# Editing a helical minibinder against an archaeal DNA-binding protein

The target, a DNA-binding protein from Archaea or possibly one domain of it: MAPEDEGGEEAQDPRQRLYQQRMQQLQMEMKKKELLRRMLSDPAYERMMNVRLSNPELYEKVVQSLAYVAQSGKRMDKISDGQLYSLLGKMTEKRETSIEFRRK

The starting design, a minibinder of 63 residues: MSKKEEFKELKEAAVKDFLKLIEEYKKTMDEDDYEEFKEKIMDLLETMILILDIFEEKEDEDN

The two are predicted to dock like this:
């Protein structure tokens, strides 16, 4: 893992830059999946993997919100698939209302 | 203190943390960027509250 202080300012070799970007993306995805595995039941995790493909923005919101909650240090039971489905429904319903209001 | 009360306190702390973050970033952004940032942060806060409501509801069910 590259040191965080030595952020490369020189991208002279395109292969090195591409490799570093791939490594960073892989590390980010591993951390997100580990978080989801910890906080979601197995069927809820699979639903989030489908959401990642169909609605990446929604996926990122859920991941970021779960990360903040997990940082609290409190022990939490896993979220069931039904609870996740309800959460996602509430998140999408709110967005549709905002779009309609903006239209007039 | 019960776990239910702990989740309520976490919701209040999240609100305070996010409002503080919004105020701190106001001075580093122009108005258009700030309004977009604020809207996204508030959306995340609401999502976090919904998640915490799930955990709070589970504590009631266990009893």
């Amino acid at each position: 893992m590259a040191p965080e202080d030595e952020g490369g300012e020189e991208a002279q070799d395109p292969r090195q830059r591409l490799y570093q970007q791939r490594m960073q993306q892989l590390q980010m995805e591993m951390k997100k999946k580990e978080l989801l595995r910890r906080m979601l039941s197995d069927p809820a995790y699979e639903r989030m993997m489908n959401v990642r493909l169909s609605n990446p923005e929604l996926y990122e919101k859920v991941v970021q919100s779960l990360a903040y909650v997990a940082q609290s240090g409190k022990r939490m039971d896993k979220i069931s698939d039904g609870q996740l489905y309800s959460l996602l429904g509430k998140m999408t319903e709110k967005r549709e209302t905002s779009i309609e209001f903006r239209r007039k | 203190m019960s776990k239910k009360e702990e989740f309520k306190e976490l919701k209040e702390a999240a609100v305070k943390d996010f409002l503080k973050l919004i105020e701190e970033y106001k001075k580093t952004m122009d108005e258009d960027d700030y309004e977009e940032f604020k809207e996204k942060i508030m959306d995340l806060l609401e999502t976090m509250i919904l998640i915490l409501d799930i955990f709070e509801e589970k504590e009631d069910e266990d009893n």

The site on the target comprises a helical stretch from L58 to S72, a loop from K74 to I79, and further helical residues including M39, Q83, L87, M91 and K94. The binder lays helix 2 across this surface, while helix 1 meets the target around Y68, S72 and the start of the loop.

All structures and binding effects described here are predicted by computer, not measured. Each mutant carries two edits to the binder and is compared with the working design, the best found up to that point.

## The middle of helix 2 and its surroundings

The first mutant is T47Y/K58I. The binder's T47 rests against target S65 and M91, and its K58 hydrogen-bonds to the backbone of target K78. Predicted binding deteriorates, and the starting design is kept. The mutant cannot be placed reliably on the target. Tyrosine may be too bulky for position 47, and isoleucine cannot make the hydrogen bond at 58, so either edit could be responsible.

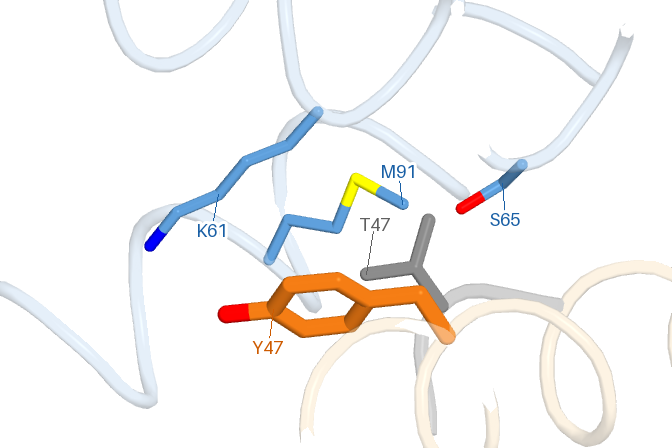
T47Y near target K61, S65 and M91, with the old side chain in gray, the new one in orange and the target's residues in blue. Only one of the repeated predictions is pictured each time, with dashes for its possible hydrogen bonds; the text follows the consensus of the predictions, so the two can differ.

K40Y/T47I changes the same threonine together with K40, which has no lasting contact with the target. The computed verdict is that the pair stabilizes binding, and it becomes the working design. Y40 lies against target K61 and hydrogen-bonds to Q64. I47 keeps the threonine's partners and adds target K61 and V62. Isoleucine is branched like threonine but wholly nonpolar, which probably suits the surrounding hydrocarbon. Both edits add contacts, so neither can take sole credit.

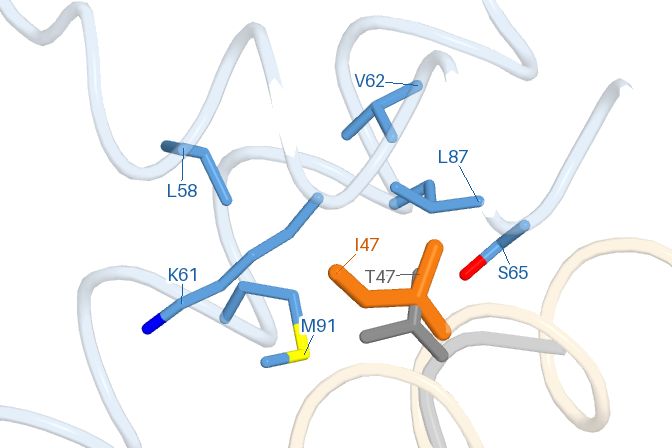
T47I among target L58, K61, V62, S65, L87 and M91.

In F18I/L44I, the binder's F18 starts against target Y68, while L44 touches target K61 and Q64 and makes a backbone hydrogen bond to S65. Predicted binding improves, and both edits are carried forward. I44 retains those interactions and also nestles against S65. I18 has no steady partner, and helix 1 loses some packing with target S72, K74 and M76, although binder D17 now leans on Y68. A closer fit at 44 may help, but the contacts do not fully explain the gain.

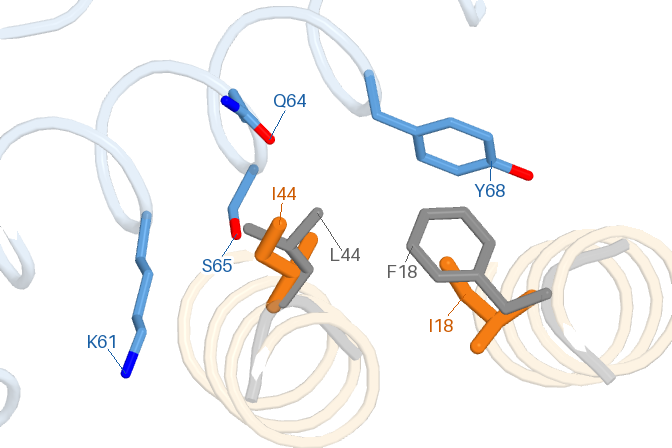
L44I and F18I with target K61, Q64, S65 and Y68.

## Helix 2 along the target's K61 to V69

I44K/L52E replaces that new isoleucine and also L52, which sits against target V69. Once these edits are made, the modelled interaction is severely undermined, and the mutant is dropped. No dependable bound arrangement emerges. A lysine at 44 would neighbour target K61, and a glutamate at 52 would face a nonpolar valine, so both charges are plausibly unwelcome.

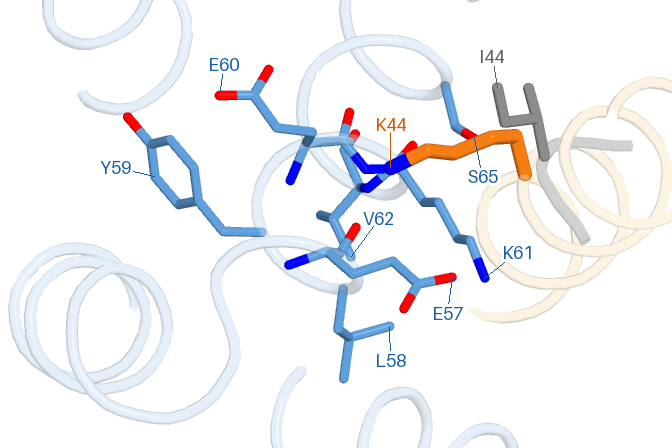
I44K, overlaid on the working design's pose, with target residues E57 to V62 and S65.

D43M/L52G again changes the partner of target V69, along with binder D43, which touches target M91 and forms salt bridges with K61 and K94. Set against the working design, this mutant is predicted to be far inferior and is discarded. Its position on the target is uncertain. Methionine gives up the salt bridges, while glycine removes the side chain that covers V69 and tends to destabilize helices. The two effects cannot be separated here.

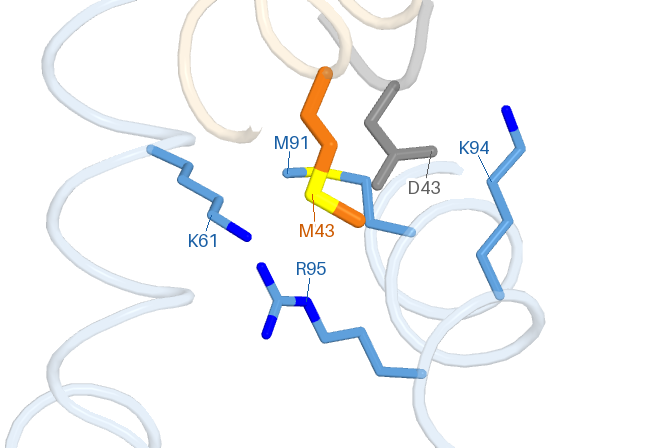
D43M with target K61, M91, K94 and R95.

In E46D/M48K, the binder's E46 lies along target M91 and K94 and pairs with the charge of K94, while M48 contacts target S65 and Y68. Predicted binding deteriorates, so neither edit is kept. D46 retains the salt bridge but no longer lies along the lysine. K48 touches the same residues as methionine, while binder D17 loses its packing with Y68, and I44 with S65. The shorter acid and the cost of partly burying a charge may both contribute.

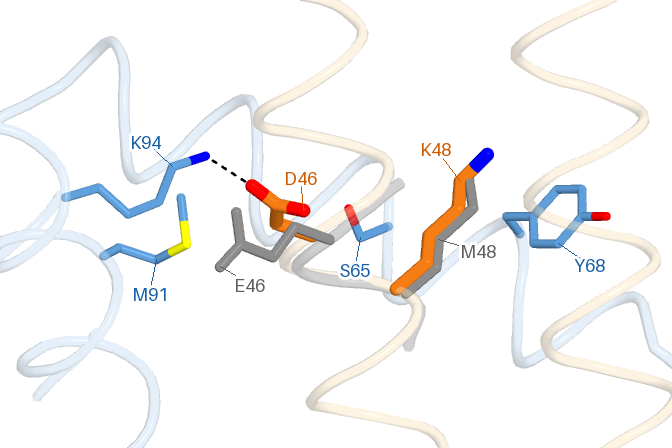
M48K and E46D with target S65, Y68, M91 and K94.

D43Q/I54Y alters the salt-bridging aspartate and binder I54, which touches target I79 and Q83. The computed verdict is roughly neutral for binding, and the working design stands. Q43 hydrogen-bonds to target K61 and reaches R95, while Y54 keeps the isoleucine's partners. Helix 1 regains some packing, but binder F55 loses target M39 and V69. These shifts may offset each other, and a negative charge at 43 appears not to be essential.

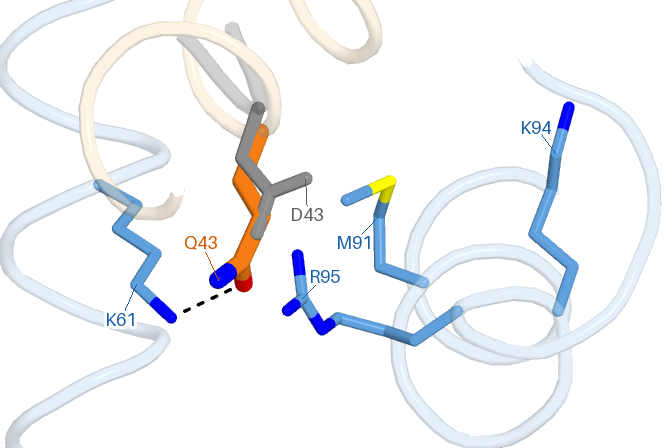
D43Q with target K61, M91, K94 and R95.

I51N/L52I edits adjacent binder residues: I51 fits among target S65, L66 and V69, and L52 shares V69. Predicted binding suffers greatly, and the pair is set aside. The model finds no trustworthy placement for it. Asparagine is the likelier cause, because it brings a polar amide into a largely nonpolar patch, though the change of branching at 52 could also matter.

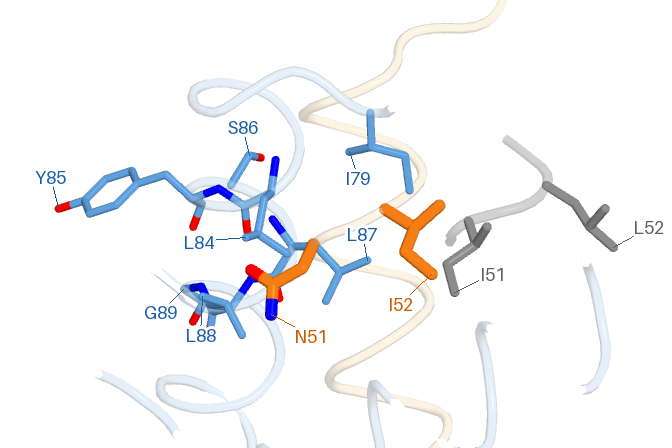
I51N and L52I, overlaid on the working design's pose, with target I79 and L84 to G89.

## The end of helix 2 and the target's loop

In L50Y/K58Q, the binder's L50 rests on target L87 and K90, and K58 bonds to the backbone of target K78. With these edits, the predicted interaction is preserved at about the same level, and they are not adopted. Y50 keeps the leucine's partners, and Q58 bonds to the backbone of target D77 instead. Position 50 seems to have room for a ring, and glutamine can evidently stand in as a hydrogen-bond donor.

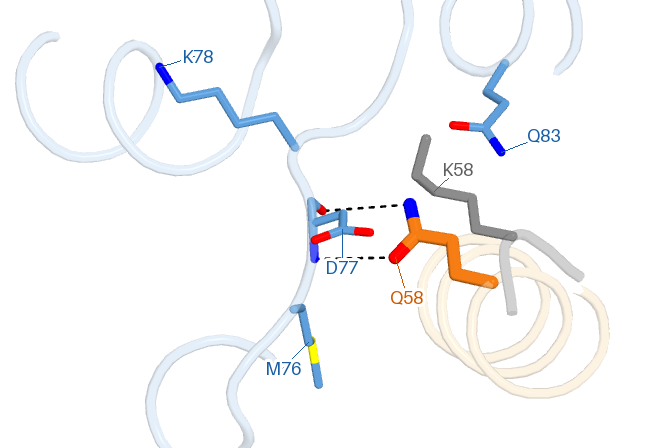
K58Q with target M76, D77, K78 and Q83.

I54Y/F55D revisits the partner of target I79 and Q83 and changes binder F55, which sits among target M39, V69, M76 and I79. Its predicted binding is far inferior to that of the working design, which is retained. D55 gains a hydrogen bond to the backbone of target D77 but keeps only M76 of the former partners, and Y54 loses I79. Since I54Y was tolerated alongside D43Q, F55D is the probable cause: a small charged group is a poor substitute for a ring in a hydrophobic pocket.

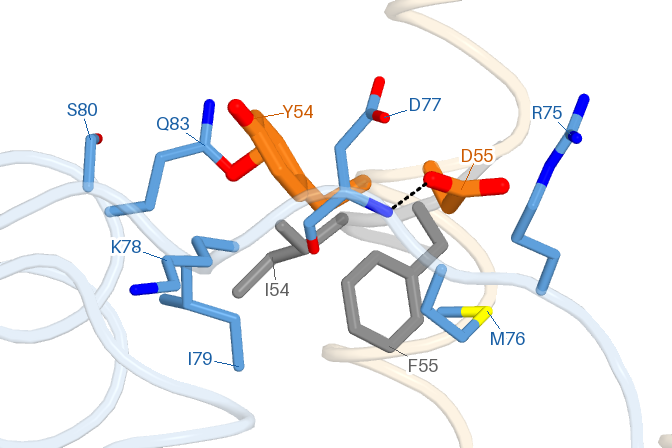
F55D and I54Y with target R75 to S80 and Q83.

K58Q/D62K changes the lysine bonded to the backbone of target K78, and binder D62, which now has no steady contact but lay near target D77 in the starting design. Predicted binding improves, and this becomes the working design. Q58 hydrogen-bonds to both the K78 backbone and target Q83, and K62 forms a salt bridge with D77. The earlier neutral result with K58Q suggests that the charge reversal matters, though Q58 also bonds differently here.

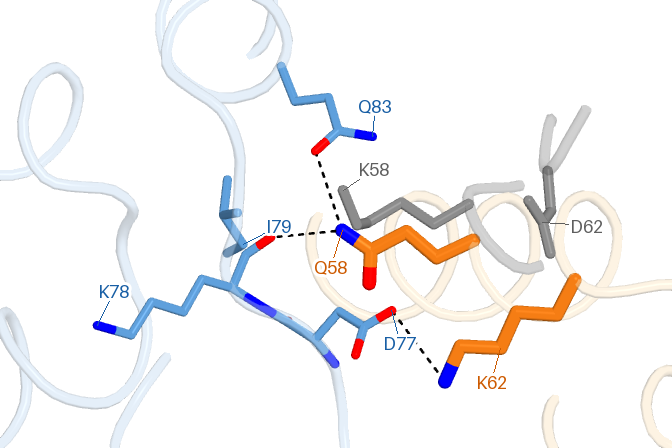
K58Q and D62K with target D77, K78, I79 and Q83.

I44V/F55L shrinks two binder side chains, one against target K61, Q64 and S65, the other in the pocket of target M39, V69, M76 and I79. The computed verdict is about neutral for binding, and the larger residues stay. V44 loses Q64, and L55 touches only M76. The contacts do not explain why this costs so little. Comparison with F55D suggests that being nonpolar matters more at 55 than filling the whole pocket.

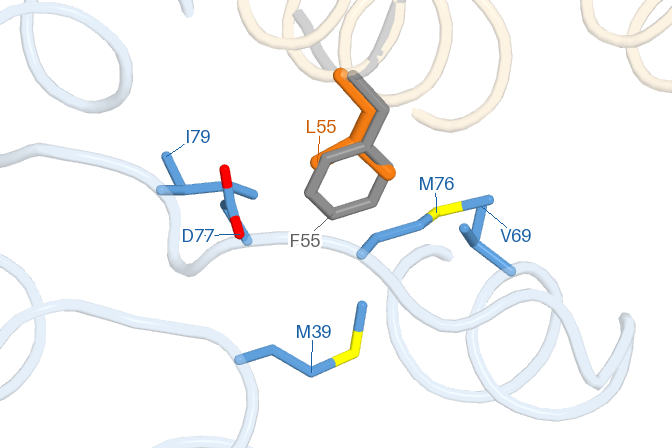
F55L with target M39, V69, M76, D77 and I79.

## Helix 1 and the neighbouring face of helix 2

F7Y/F55Y adds a hydroxyl to binder F7, currently against target K74, and to the pocket residue F55. Predicted binding is essentially unaffected, and the phenylalanines are retained. Both tyrosines keep the existing partners, so the rings presumably do the work and the hydroxyls add little.

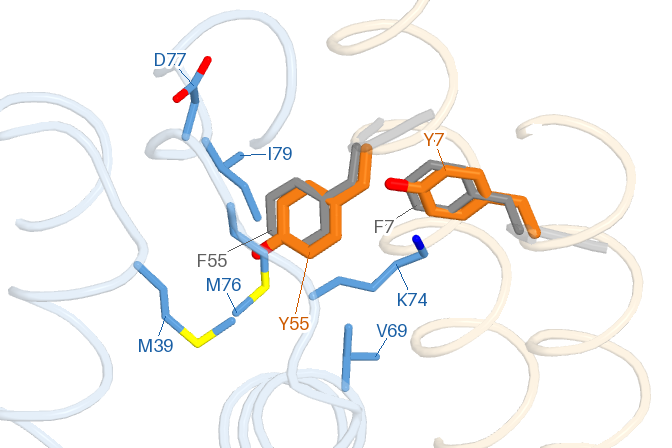
F55Y and F7Y with target M39, V69, K74, M76, D77 and I79.

In A13I/K16I, the binder's A13 only grazes target Y68, and K16 has no persistent partner. Once these edits are made, the modelled interaction is strengthened, and they join the working design. Neither isoleucine gains a firm contact. Elsewhere in helix 1, K3 moves away from the like charge of target K74 and bonds to the R75 backbone. Binder E6 and L10 settle against target K74 and S72, while F7 leaves K74. The benefit may come indirectly from a reseating of the helix.

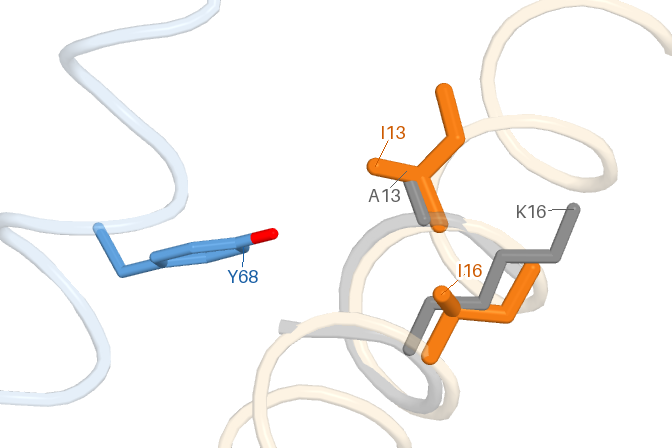
A13I and K16I with target Y68.

D17S/Q58E replaces two hydrogen-bonding residues: binder D17 bonds to target Y68, and Q58 to the target's K78 backbone and Q83. Predicted binding is inferior to that of the working design, so both edits are rejected. S17 no longer holds Y68. E58 keeps the bond to Q83 but loses the backbone bond and brings a negative charge close to target D77. The lost bonds and the repulsion could each contribute.

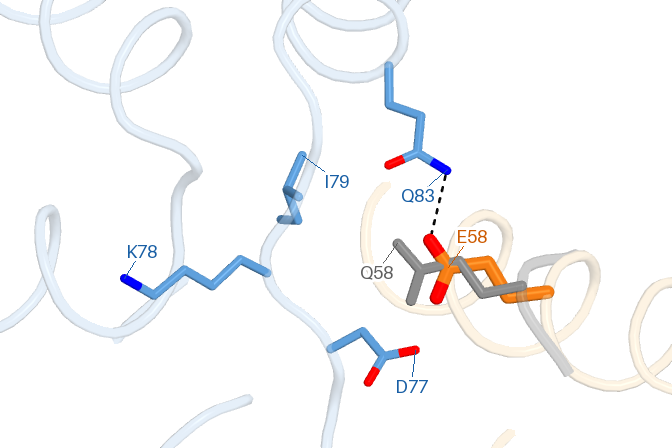
Q58E with target D77, K78, I79 and Q83.

I47Q/F55P changes binder I47, now surrounded by target K61, V62, S65, L87 and M91, together with F55 in its pocket. Predicted binding deteriorates sharply, and the working design is unchanged. The bound arrangement becomes unreliable. Glutamine puts a polar group into a mostly nonpolar recess, and proline both removes the ring and is likely to distort helix 2.

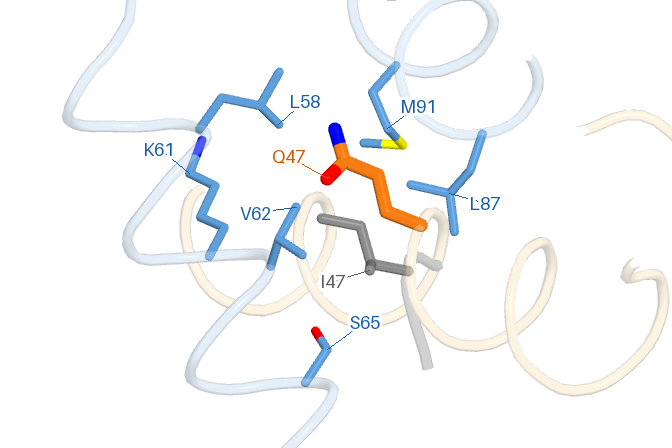
I47Q, overlaid on the working design's pose, with target L58, K61, V62, S65, L87 and M91.

## What this target wants from a binder

The best design overall carries A13I/K16I/F18I/K40Y/L44I/T47I/K58Q/D62K. It is predicted to bind far better than the starting design, and its interface is modelled with confidence.

Its sequence: MSKKEEFKELKEIAVIDILKLIEEYKKTMDEDDYEEFKEYIMDILEIMILILDIFEEQEDEKN

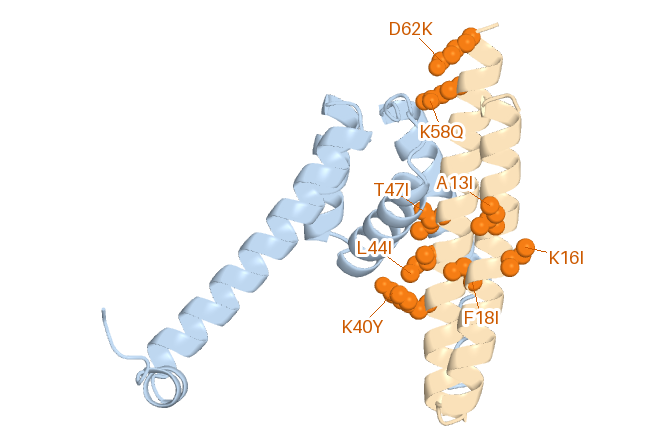
The final complex, with the target in pale blue, the binder in pale orange and the side chains that differ from the start as orange spheres.

Because every edit was tested in a pair, the preferences at single positions are inferences. The predictions favor a continuous nonpolar face on helix 2, formed by binder positions 44, 47, 48, 51, 52 and 55. Isoleucine suits 47, between target V62 and M91, and aliphatic side chains suit 51 and 52 around target V69. Position 55 accepts phenylalanine, tyrosine or leucine, and the flanking positions 50 and 54 can accommodate tyrosine.

Around that face, the predictions favor matched polar partners: binder Y40 for target Q64, D17 for Y68, E46 for K94, and aspartate or glutamine at 43 for K61. At the target's loop, they favor a hydrogen-bond donor such as glutamine at binder position 58 and a lysine at 62 to meet target D77. Isoleucines at 13, 16 and 18 accompany predicted gains without an evident direct role.

The changes to avoid are those that recur or stand out among the weaker predictions: charges or polar amides within the nonpolar face, a bulky ring at 47, glycine or proline in helix 2, and an acid at 58 beside the target's D77.